# Fitting a nanobody to a Solanum B3 domain-containing protein

The surface this binder covers is a patch of helices, strands and loops on a B3 domain-containing protein from Solanum. It mixes aromatic, aliphatic, polar and charged side chains.

Target sequence, possibly one domain of the protein: MSDQKEFLSLKKTFFYNFFPSKEEEEACKLNNTPYVVTRELIEIRDIYPPPKIDLENPWQIKIKITSYEVEAGALLIPYIETFEYILRYWTLDLAKILVNGCGVCVQVWDVTADSAPKKYEGERVYLWKLCNDDYALSCIELFNSSRLGVGDEIGLFWDPRSSNFMFKLLSQVKGVGPKTT

Starting binder, a nanobody of 124 residues: QVQLQESGGGLVQAGGSLRLSCAASGRISSSGPMGWFRQAPGKEREFVATVTGSGGLTVYADFVKGRFTLSRDNAKNMVYLQMNSLKPEDTAVYYCGANEYRGLFSPRGDADYWGQGTQVTVSS

Predicted starting complex, target first:
Amino acid sequence: MSDQKEFLSLKKTFFYNFFPSKEEEEACKLNNTPYVVTRELIEIRDIYPPPKIDLENPWQIKIKITSYEVEAGALLIPYIETFEYILRYWTLDLAKILVNGCGVCVQVWDVTADSAPKKYEGERVYLWKLCNDDYALSCIELFNSSRLGVGDEIGLFWDPRSSNFMFKLLSQVKGVGPKTT
Amino acid sequence: QVQLQESGGGLVQAGGSLRLSCAASGRISSSGPMGWFRQAPGKEREFVATVTGSGGLTVYADFVKGRFTLSRDNAKNMVYLQMNSLKPEDTAVYYCGANEYRGLFSPRGDADYWGQGTQVTVSS
């Protein structure tokens, strides 16, 4: 465990558009040639101290469950939150697998009940890129076991030390019983 | 028991279009995902596209984005794959898949039910 010397270095990973300089643009106009915008996935090291996960409120991603999520058995995570709170901790190679649409198997810990945390893993627990560039964390068993319904609010964060998601049911819609068996 | 019947395959020139259809029978409700996989000769079956039971969420393989459109008509128990801008690389047998329970397909082809497949051949 001292191999976990372990100041976690937080990195940002995103697609970056490289536009030509003004001089290059002007030269292209003068020569009647198209200029080139390149796009590549890059890794930017944060020059400030890494953000500390607030142990009293670590839920960086909060989701109000919709009917789409219940039906899909998946949590929908916006593009920005995926990059800011998940991919900044991933290696570039793994992030490329995800953003290229291959899907990445992940682990999820449900810690809603302090005394009975529950782990979800395996080939049916994965993060996928959607066609609108948002992401889905698919975990049907989590939805069934937690009996998640429309309007429930959940909290989610990526724990870079254990390389898994942490999940908590933050609130439940009043008077609505479990919808799944 | 769910039974799946694909149709709409055939021979088409590169750049052309085809529309695949998959009819599901024996299904009491449209709660589970449906979708398409394909298998070229000598290659493993690969994911193409999937849609949730309601039709509200669709996922495509990266190679497909922008060229194919998956849609679902629950009144007719049909799923359609509109394939545009076809390339010779799209030549394969296309299989319809369905799961009994809600969710999306795994990238590893975990469908509970499969159709017999329909051949798509794209000539150069």

All structures and outcomes here come from computed predictions, not measurements. Numbering runs sequentially along each chain rather than following an antibody scheme, and the CDRs are the nanobody's variable loops.

Each design makes one edit to the baseline, the best binder so far, and is compared with it. The starting binder cannot be placed reliably on the target, so its contacts are unknown.

## 1. R108N

Binder R108, in CDR3, has no known partners. Is R108N, which shortens it and removes its charge, predicted to sacrifice binding strength?

Result: Yes, predicted strength is sacrificed, and the baseline stays. The variant has no reliable placement either, so contacts cannot explain the loss.

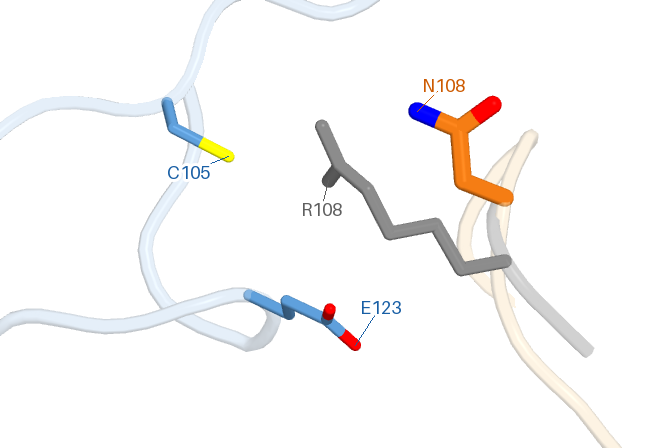
R108N, with the old side chain in gray, the new one in orange and target C105 and E123 in blue. These views use one predicted model apiece and draw its polar contacts as dashes; the text goes by what most predictions agree on, which may be fewer bonds.

## 2. F105Q

F105Q replaces a CDR3 aromatic ring, whose contacts are unknown, with a polar amide. Does it weaken modelled binding?

Result: Yes, in the model it does. The position may prefer a nonpolar side chain, though no dependable structure backs that inference.

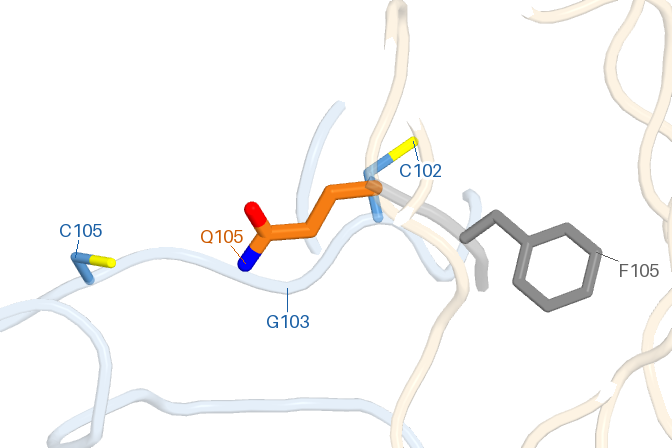
F105Q near target C102, G103 and C105, with the old binder superimposed on the new pose.

## 3. L57V

Binder L57 lies in CDR2, its partners undetermined. Is L57V, one carbon smaller, likely to make the binder stickier?

Result: No, predicted stickiness is about unchanged. The binding geometry remains uncertain, and the baseline keeps leucine.

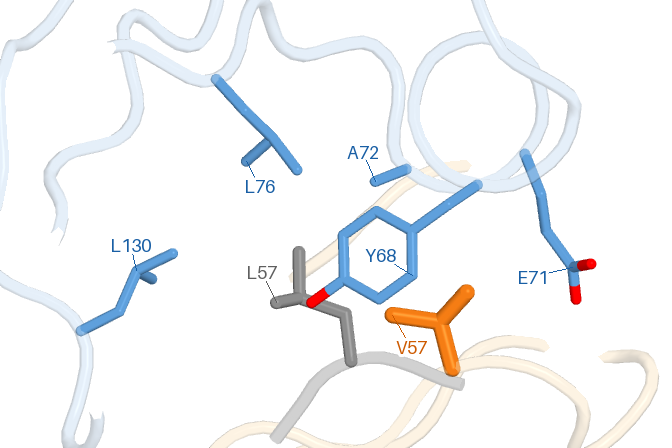
L57V with target Y68, E71, A72, L76 and L130.

## 4. V59Y

V59Y puts a large aromatic side chain at another CDR2 position without established contacts. Does it leave predicted affinity intact?

Result: No, predicted affinity drops. Tyrosine may be too bulky, but neither complex is certain enough to show it.

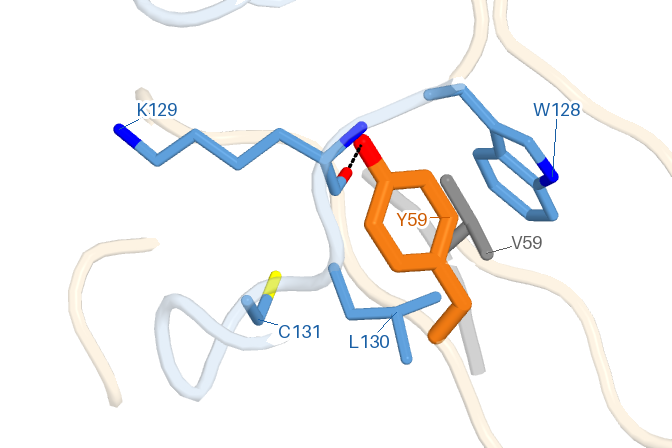
V59Y with target W128, K129, L130 and C131.

## 5. R102I

R102I trades a charged CDR3 residue, partners unknown, for a branched hydrocarbon. Is that bad news for computed binding?

Result: Yes, the prediction is bad news, and arginine stays. Its length or polarity may matter, although there are no trustworthy contacts to consult.

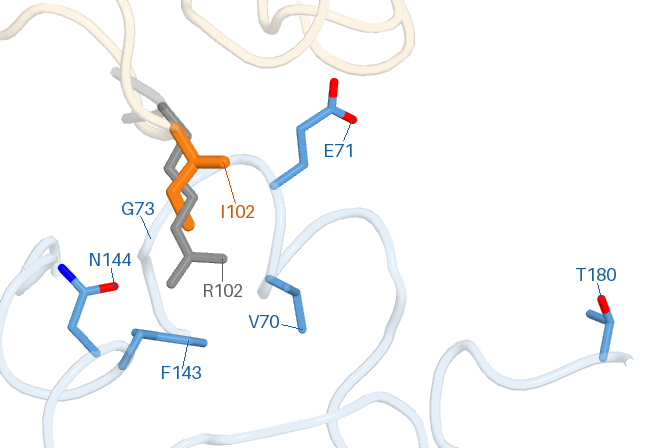
R102I with target V70, E71, G73, F143 and N144.

## 6. V59K

The contacts of binder V59 are still unresolved. What does V59K, introducing a long, positive side chain, do to predicted affinity?

Result: It lowers predicted affinity, and placement stays uncertain. Since tyrosine also loses, this position may favor something compact and nonpolar.

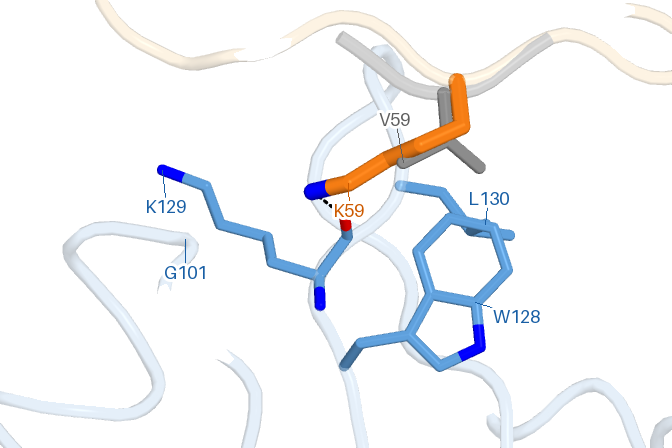
V59K with target G101, W128, K129 and L130.

## 7. F105L

F105L exchanges the CDR3 phenylalanine, still without known partners, for a smaller aliphatic residue. Is it expected to sacrifice binding strength?

Result: No, predicted strength improves, and F105L joins the baseline. The binder now takes a credible position on the target, yet L105 only grazes target Y126 and W128. Such light contact does not explain the gain. Leucine may suit the loop's shape better than phenylalanine or glutamine does.

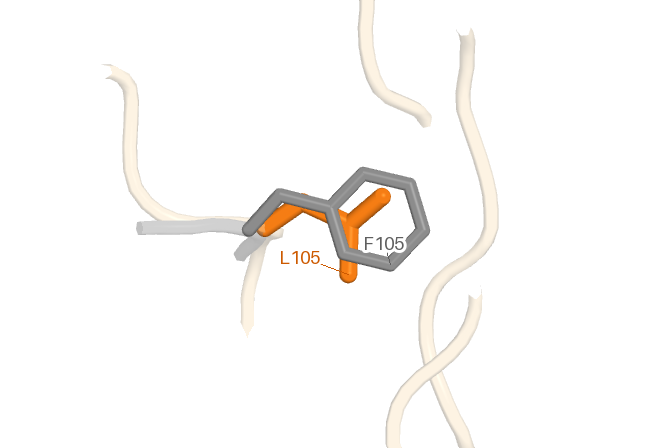
F105L, with no target residue near enough to draw.

## 8. R102Q

In this baseline, binder R102 hydrogen-bonds to target N144 and the backbone of target V70, and rests against target E71. Does R102Q weaken predicted binding?

Result: Yes, predicted binding weakens, and the placement becomes unreliable. Glutamine can donate hydrogen bonds but is shorter and neutral. Together with the isoleucine result, this suggests that arginine's reach and guanidinium group both matter.

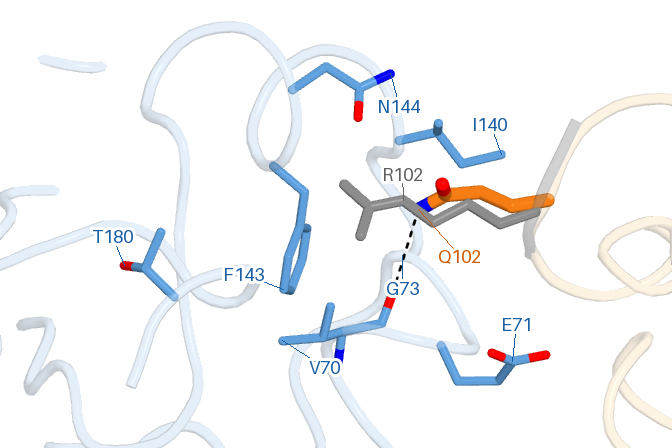
R102Q with target V70, E71, I140, F143 and N144.

## 9. L104E

Binder L104, in CDR3, nestles against target A72 and W128. Is L104E likely to make the binder stickier?

Result: No, it is predicted to be far less sticky, with no dependable pose. The probable cost is putting a carboxylate, which prefers water, against a methyl group and an aromatic ring.

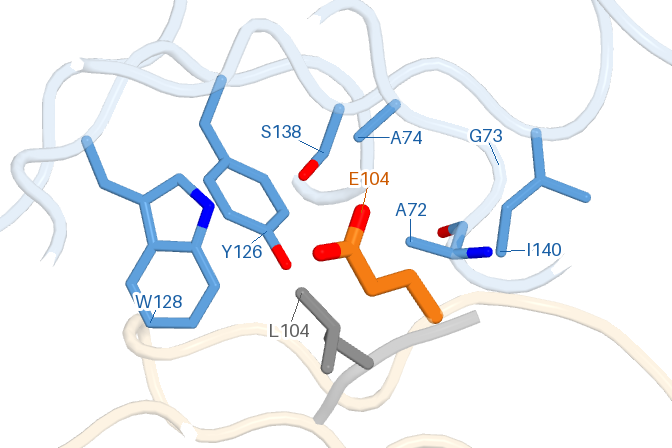
L104E superimposed on the earlier design's pose, with target A72, Y126, W128 and I140.

## 10. L105I

Binder L105 makes only glancing contact with target Y126 and W128. Does L105I, which moves the side chain's branch point, leave computed affinity intact?

Result: Yes, computed affinity is essentially intact, and the baseline keeps leucine. Isoleucine brushes the same residues, so either medium-sized aliphatic side chain seems to serve.

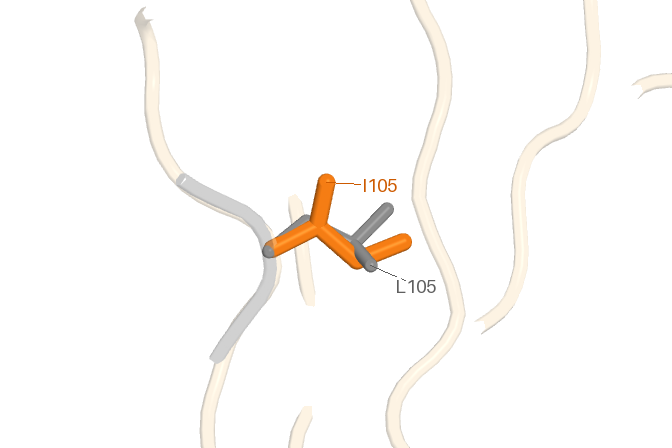
L105I, with no target residue within drawing distance.

## 11. D112W

Binder D112, in CDR3, forms a salt bridge with target R124. Is D112W bad news for predicted binding?

Result: Yes, the prediction is very bad news, and the binder loses its well-defined position. Tryptophan can stack against arginine, but here that apparently cannot replace a small negative partner. Its bulk may add to the damage.

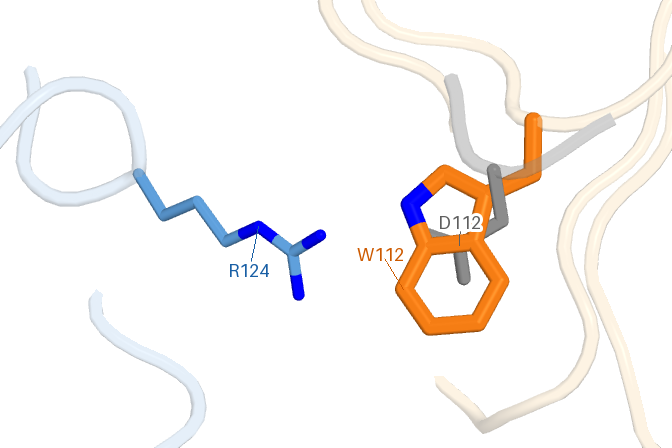
D112W with target R124.

## 12. P107L

Binder P107, in CDR3, lies against target Y126 and W128. What does P107L do to modelled affinity?

Result: It lowers modelled affinity sharply and leaves the complex uncertain. Leucine is also nonpolar, so hydrophobicity alone seems insufficient. Proline's ring probably both fits the aromatic surface and restrains the loop's backbone.

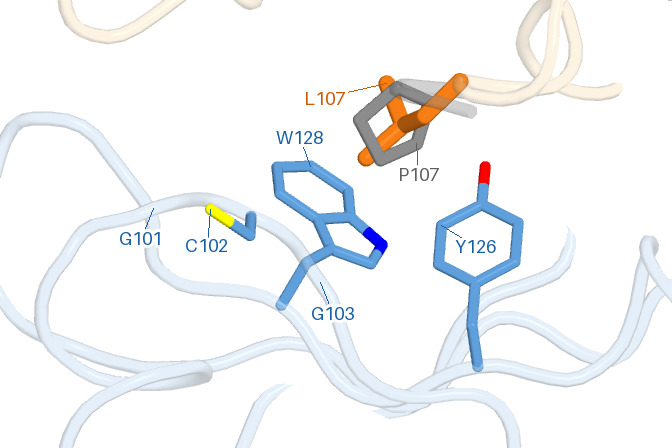
P107L with target G101, C102, G103, Y126 and W128.

## 13. L104V

L104V shortens the binder leucine that touches target A72 and W128 while keeping it nonpolar. Does it sacrifice predicted binding strength?

Result: Yes, predicted strength is sacrificed, though less than with glutamate. Valine still meets target W128 but loses A72, suggesting that this position needs reach as well as hydrophobic character.

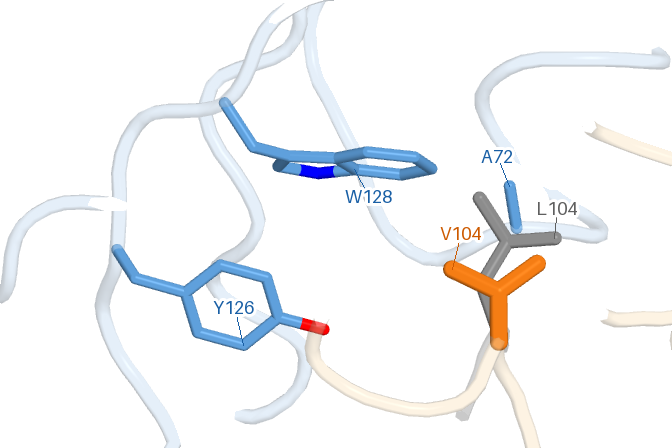
L104V with target A72, Y126 and W128.

## 14. P107E

P107E places a flexible acid where the binder's proline contacts target Y126 and W128. Does it weaken computed binding?

Result: Yes, computed binding weakens greatly, and no reliable arrangement remains. Charge probably suits these rings poorly, but leucine also fares badly, which points to the loss of proline itself.

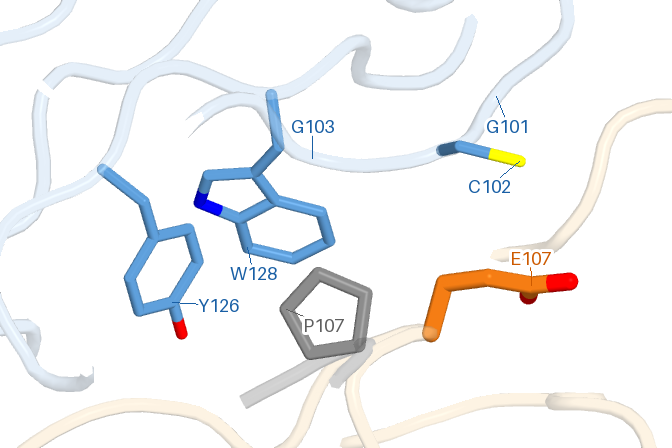
P107E with target G101, C102, G103, Y126 and W128.

## 15. L57I

Binder L57, in CDR2, just skims target A72. Is L57I, the same size but branched nearer the backbone, likely to make the binder stickier?

Result: Yes, it is predicted to be far stickier, and L57I joins the baseline. Isoleucine sits against target Y68, E71 and A72. Binder T52 and the backbone of binder G56 gain hydrogen bonds to target E71, while binder Y101 settles against target R124. In exchange, the backbones of binder S54 and G103 lose hydrogen bonds to target E71, and binder V59 leaves target L130.

Isoleucine's shape may reseat CDR2 against the helix. Valine branches the same way without helping, so length may count too, although that edit is made on a different baseline.

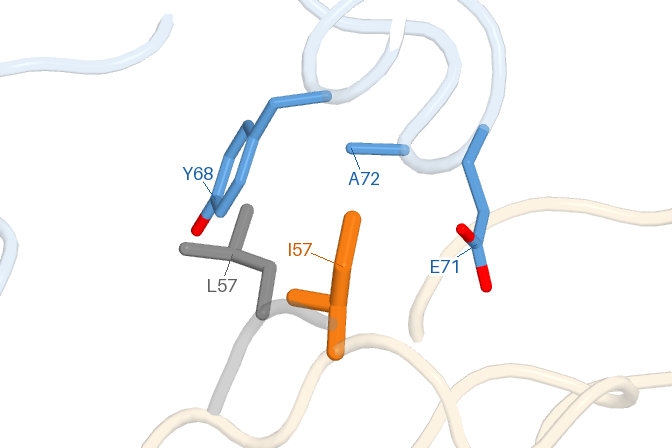
L57I with target Y68, E71 and A72.

## 16. R108S

Binder R108 forms a salt bridge with target E123, hydrogen-bonds to the backbone of target G103, and lies along target G103, C105 and Y126. Does R108S leave predicted affinity intact?

Result: No, predicted affinity drops steeply, and the pose becomes doubtful. Serine, like asparagine earlier, probably lacks the length and charge to link these partners.

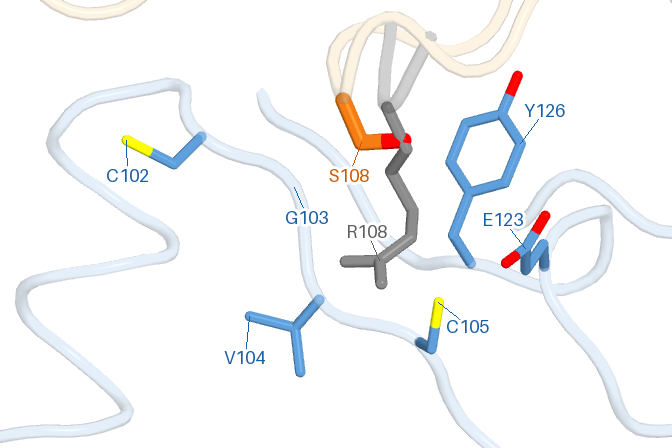
R108S with target G103, C105, E123 and Y126.

## 17. D110E

Binder D110, in CDR3, sits near target E123, another negative residue. Is lengthening it with D110E bad news for modelled binding?

Result: No, the prediction is neither good nor bad, and aspartate stays. Glutamate now touches target E123, but the like charges remain close, which may offset any benefit.

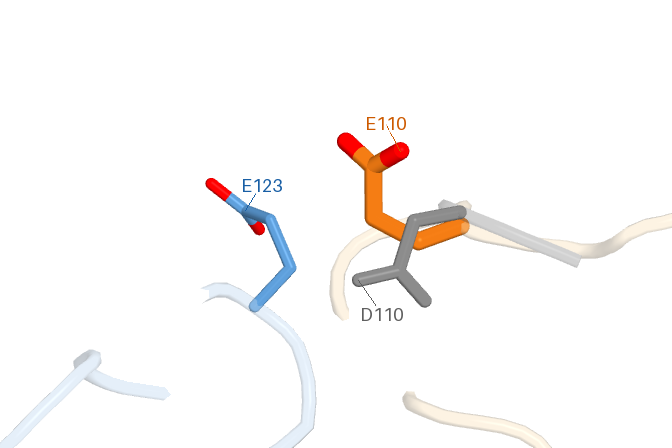
D110E with target E123.

## 18. S106Y

Binder S106, in CDR3, rests against target Y126. What does S106Y do to expected affinity?

Result: It lowers expected affinity greatly, so serine stays. Tyrosine contacts target R124 and Y126, and binder Y60 reaches target C131. However, binder G56 loses its backbone hydrogen bond to target E71, binder I57 leaves target A72, and binder R108 no longer presses against target G103. The larger ring probably shifts the binder away from a better fit.

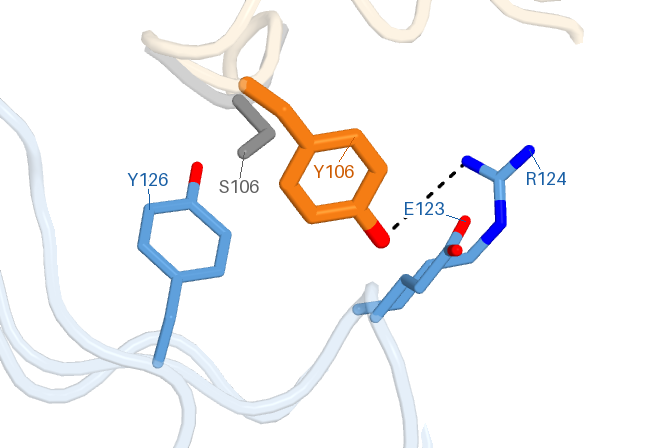
S106Y with target E123, R124 and Y126.

## What this target wants from a binder

The best design is F105L+L57I, with a confidently modelled interface and far better predicted binding than the start.

Final sequence: QVQLQESGGGLVQAGGSLRLSCAASGRISSSGPMGWFRQAPGKEREFVATVTGSGGITVYADFVKGRFTLSRDNAKNMVYLQMNSLKPEDTAVYYCGANEYRGLLSPRGDADYWGQGTQVTVSS

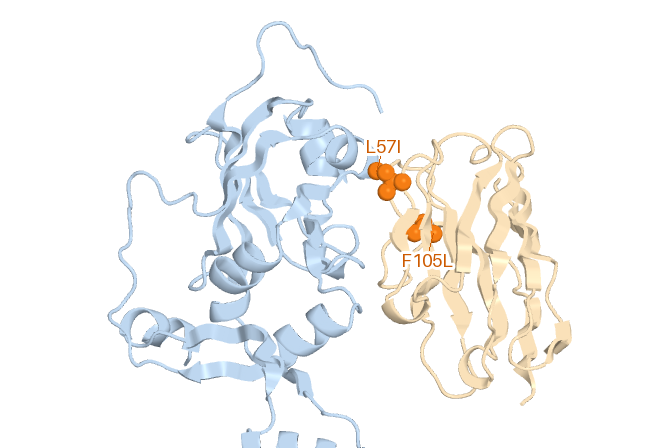
The whole final complex, with the target pale blue, the binder pale orange and the F105L+L57I side chains as orange spheres.

The predictions favor a CDR3 that pairs a nonpolar center with charged flanks. Binder P107 covers target Y126 and W128, beside a small S106 and an L104 long enough to reach target A72. Binder R102 hydrogen-bonds to target N144 and the V70 backbone, while binder R108 and D112 form salt bridges with target E123 and R124, respectively. Binder position 105 does best with leucine or isoleucine despite making little contact.

In CDR2, the predictions favor isoleucine at 57, against target Y68, E71 and A72, and a compact valine at 59, against target W128. Binder T52, S54 and G56 surround target E71 with hydrogen bonds, though no edit tests them directly. Also untested are binder Y101, against target R124 and I140, and framework residues F47 and D62, which meet target W128 and K129, respectively.

The predictions argue against replacing the binder's proline at 107, removing the charges at 102, 108 or 112, shortening or charging 104, and adding bulk at 59 or 106. Both predicted gains come from modest changes in the shape of a nonpolar side chain, with the charged residues left in place.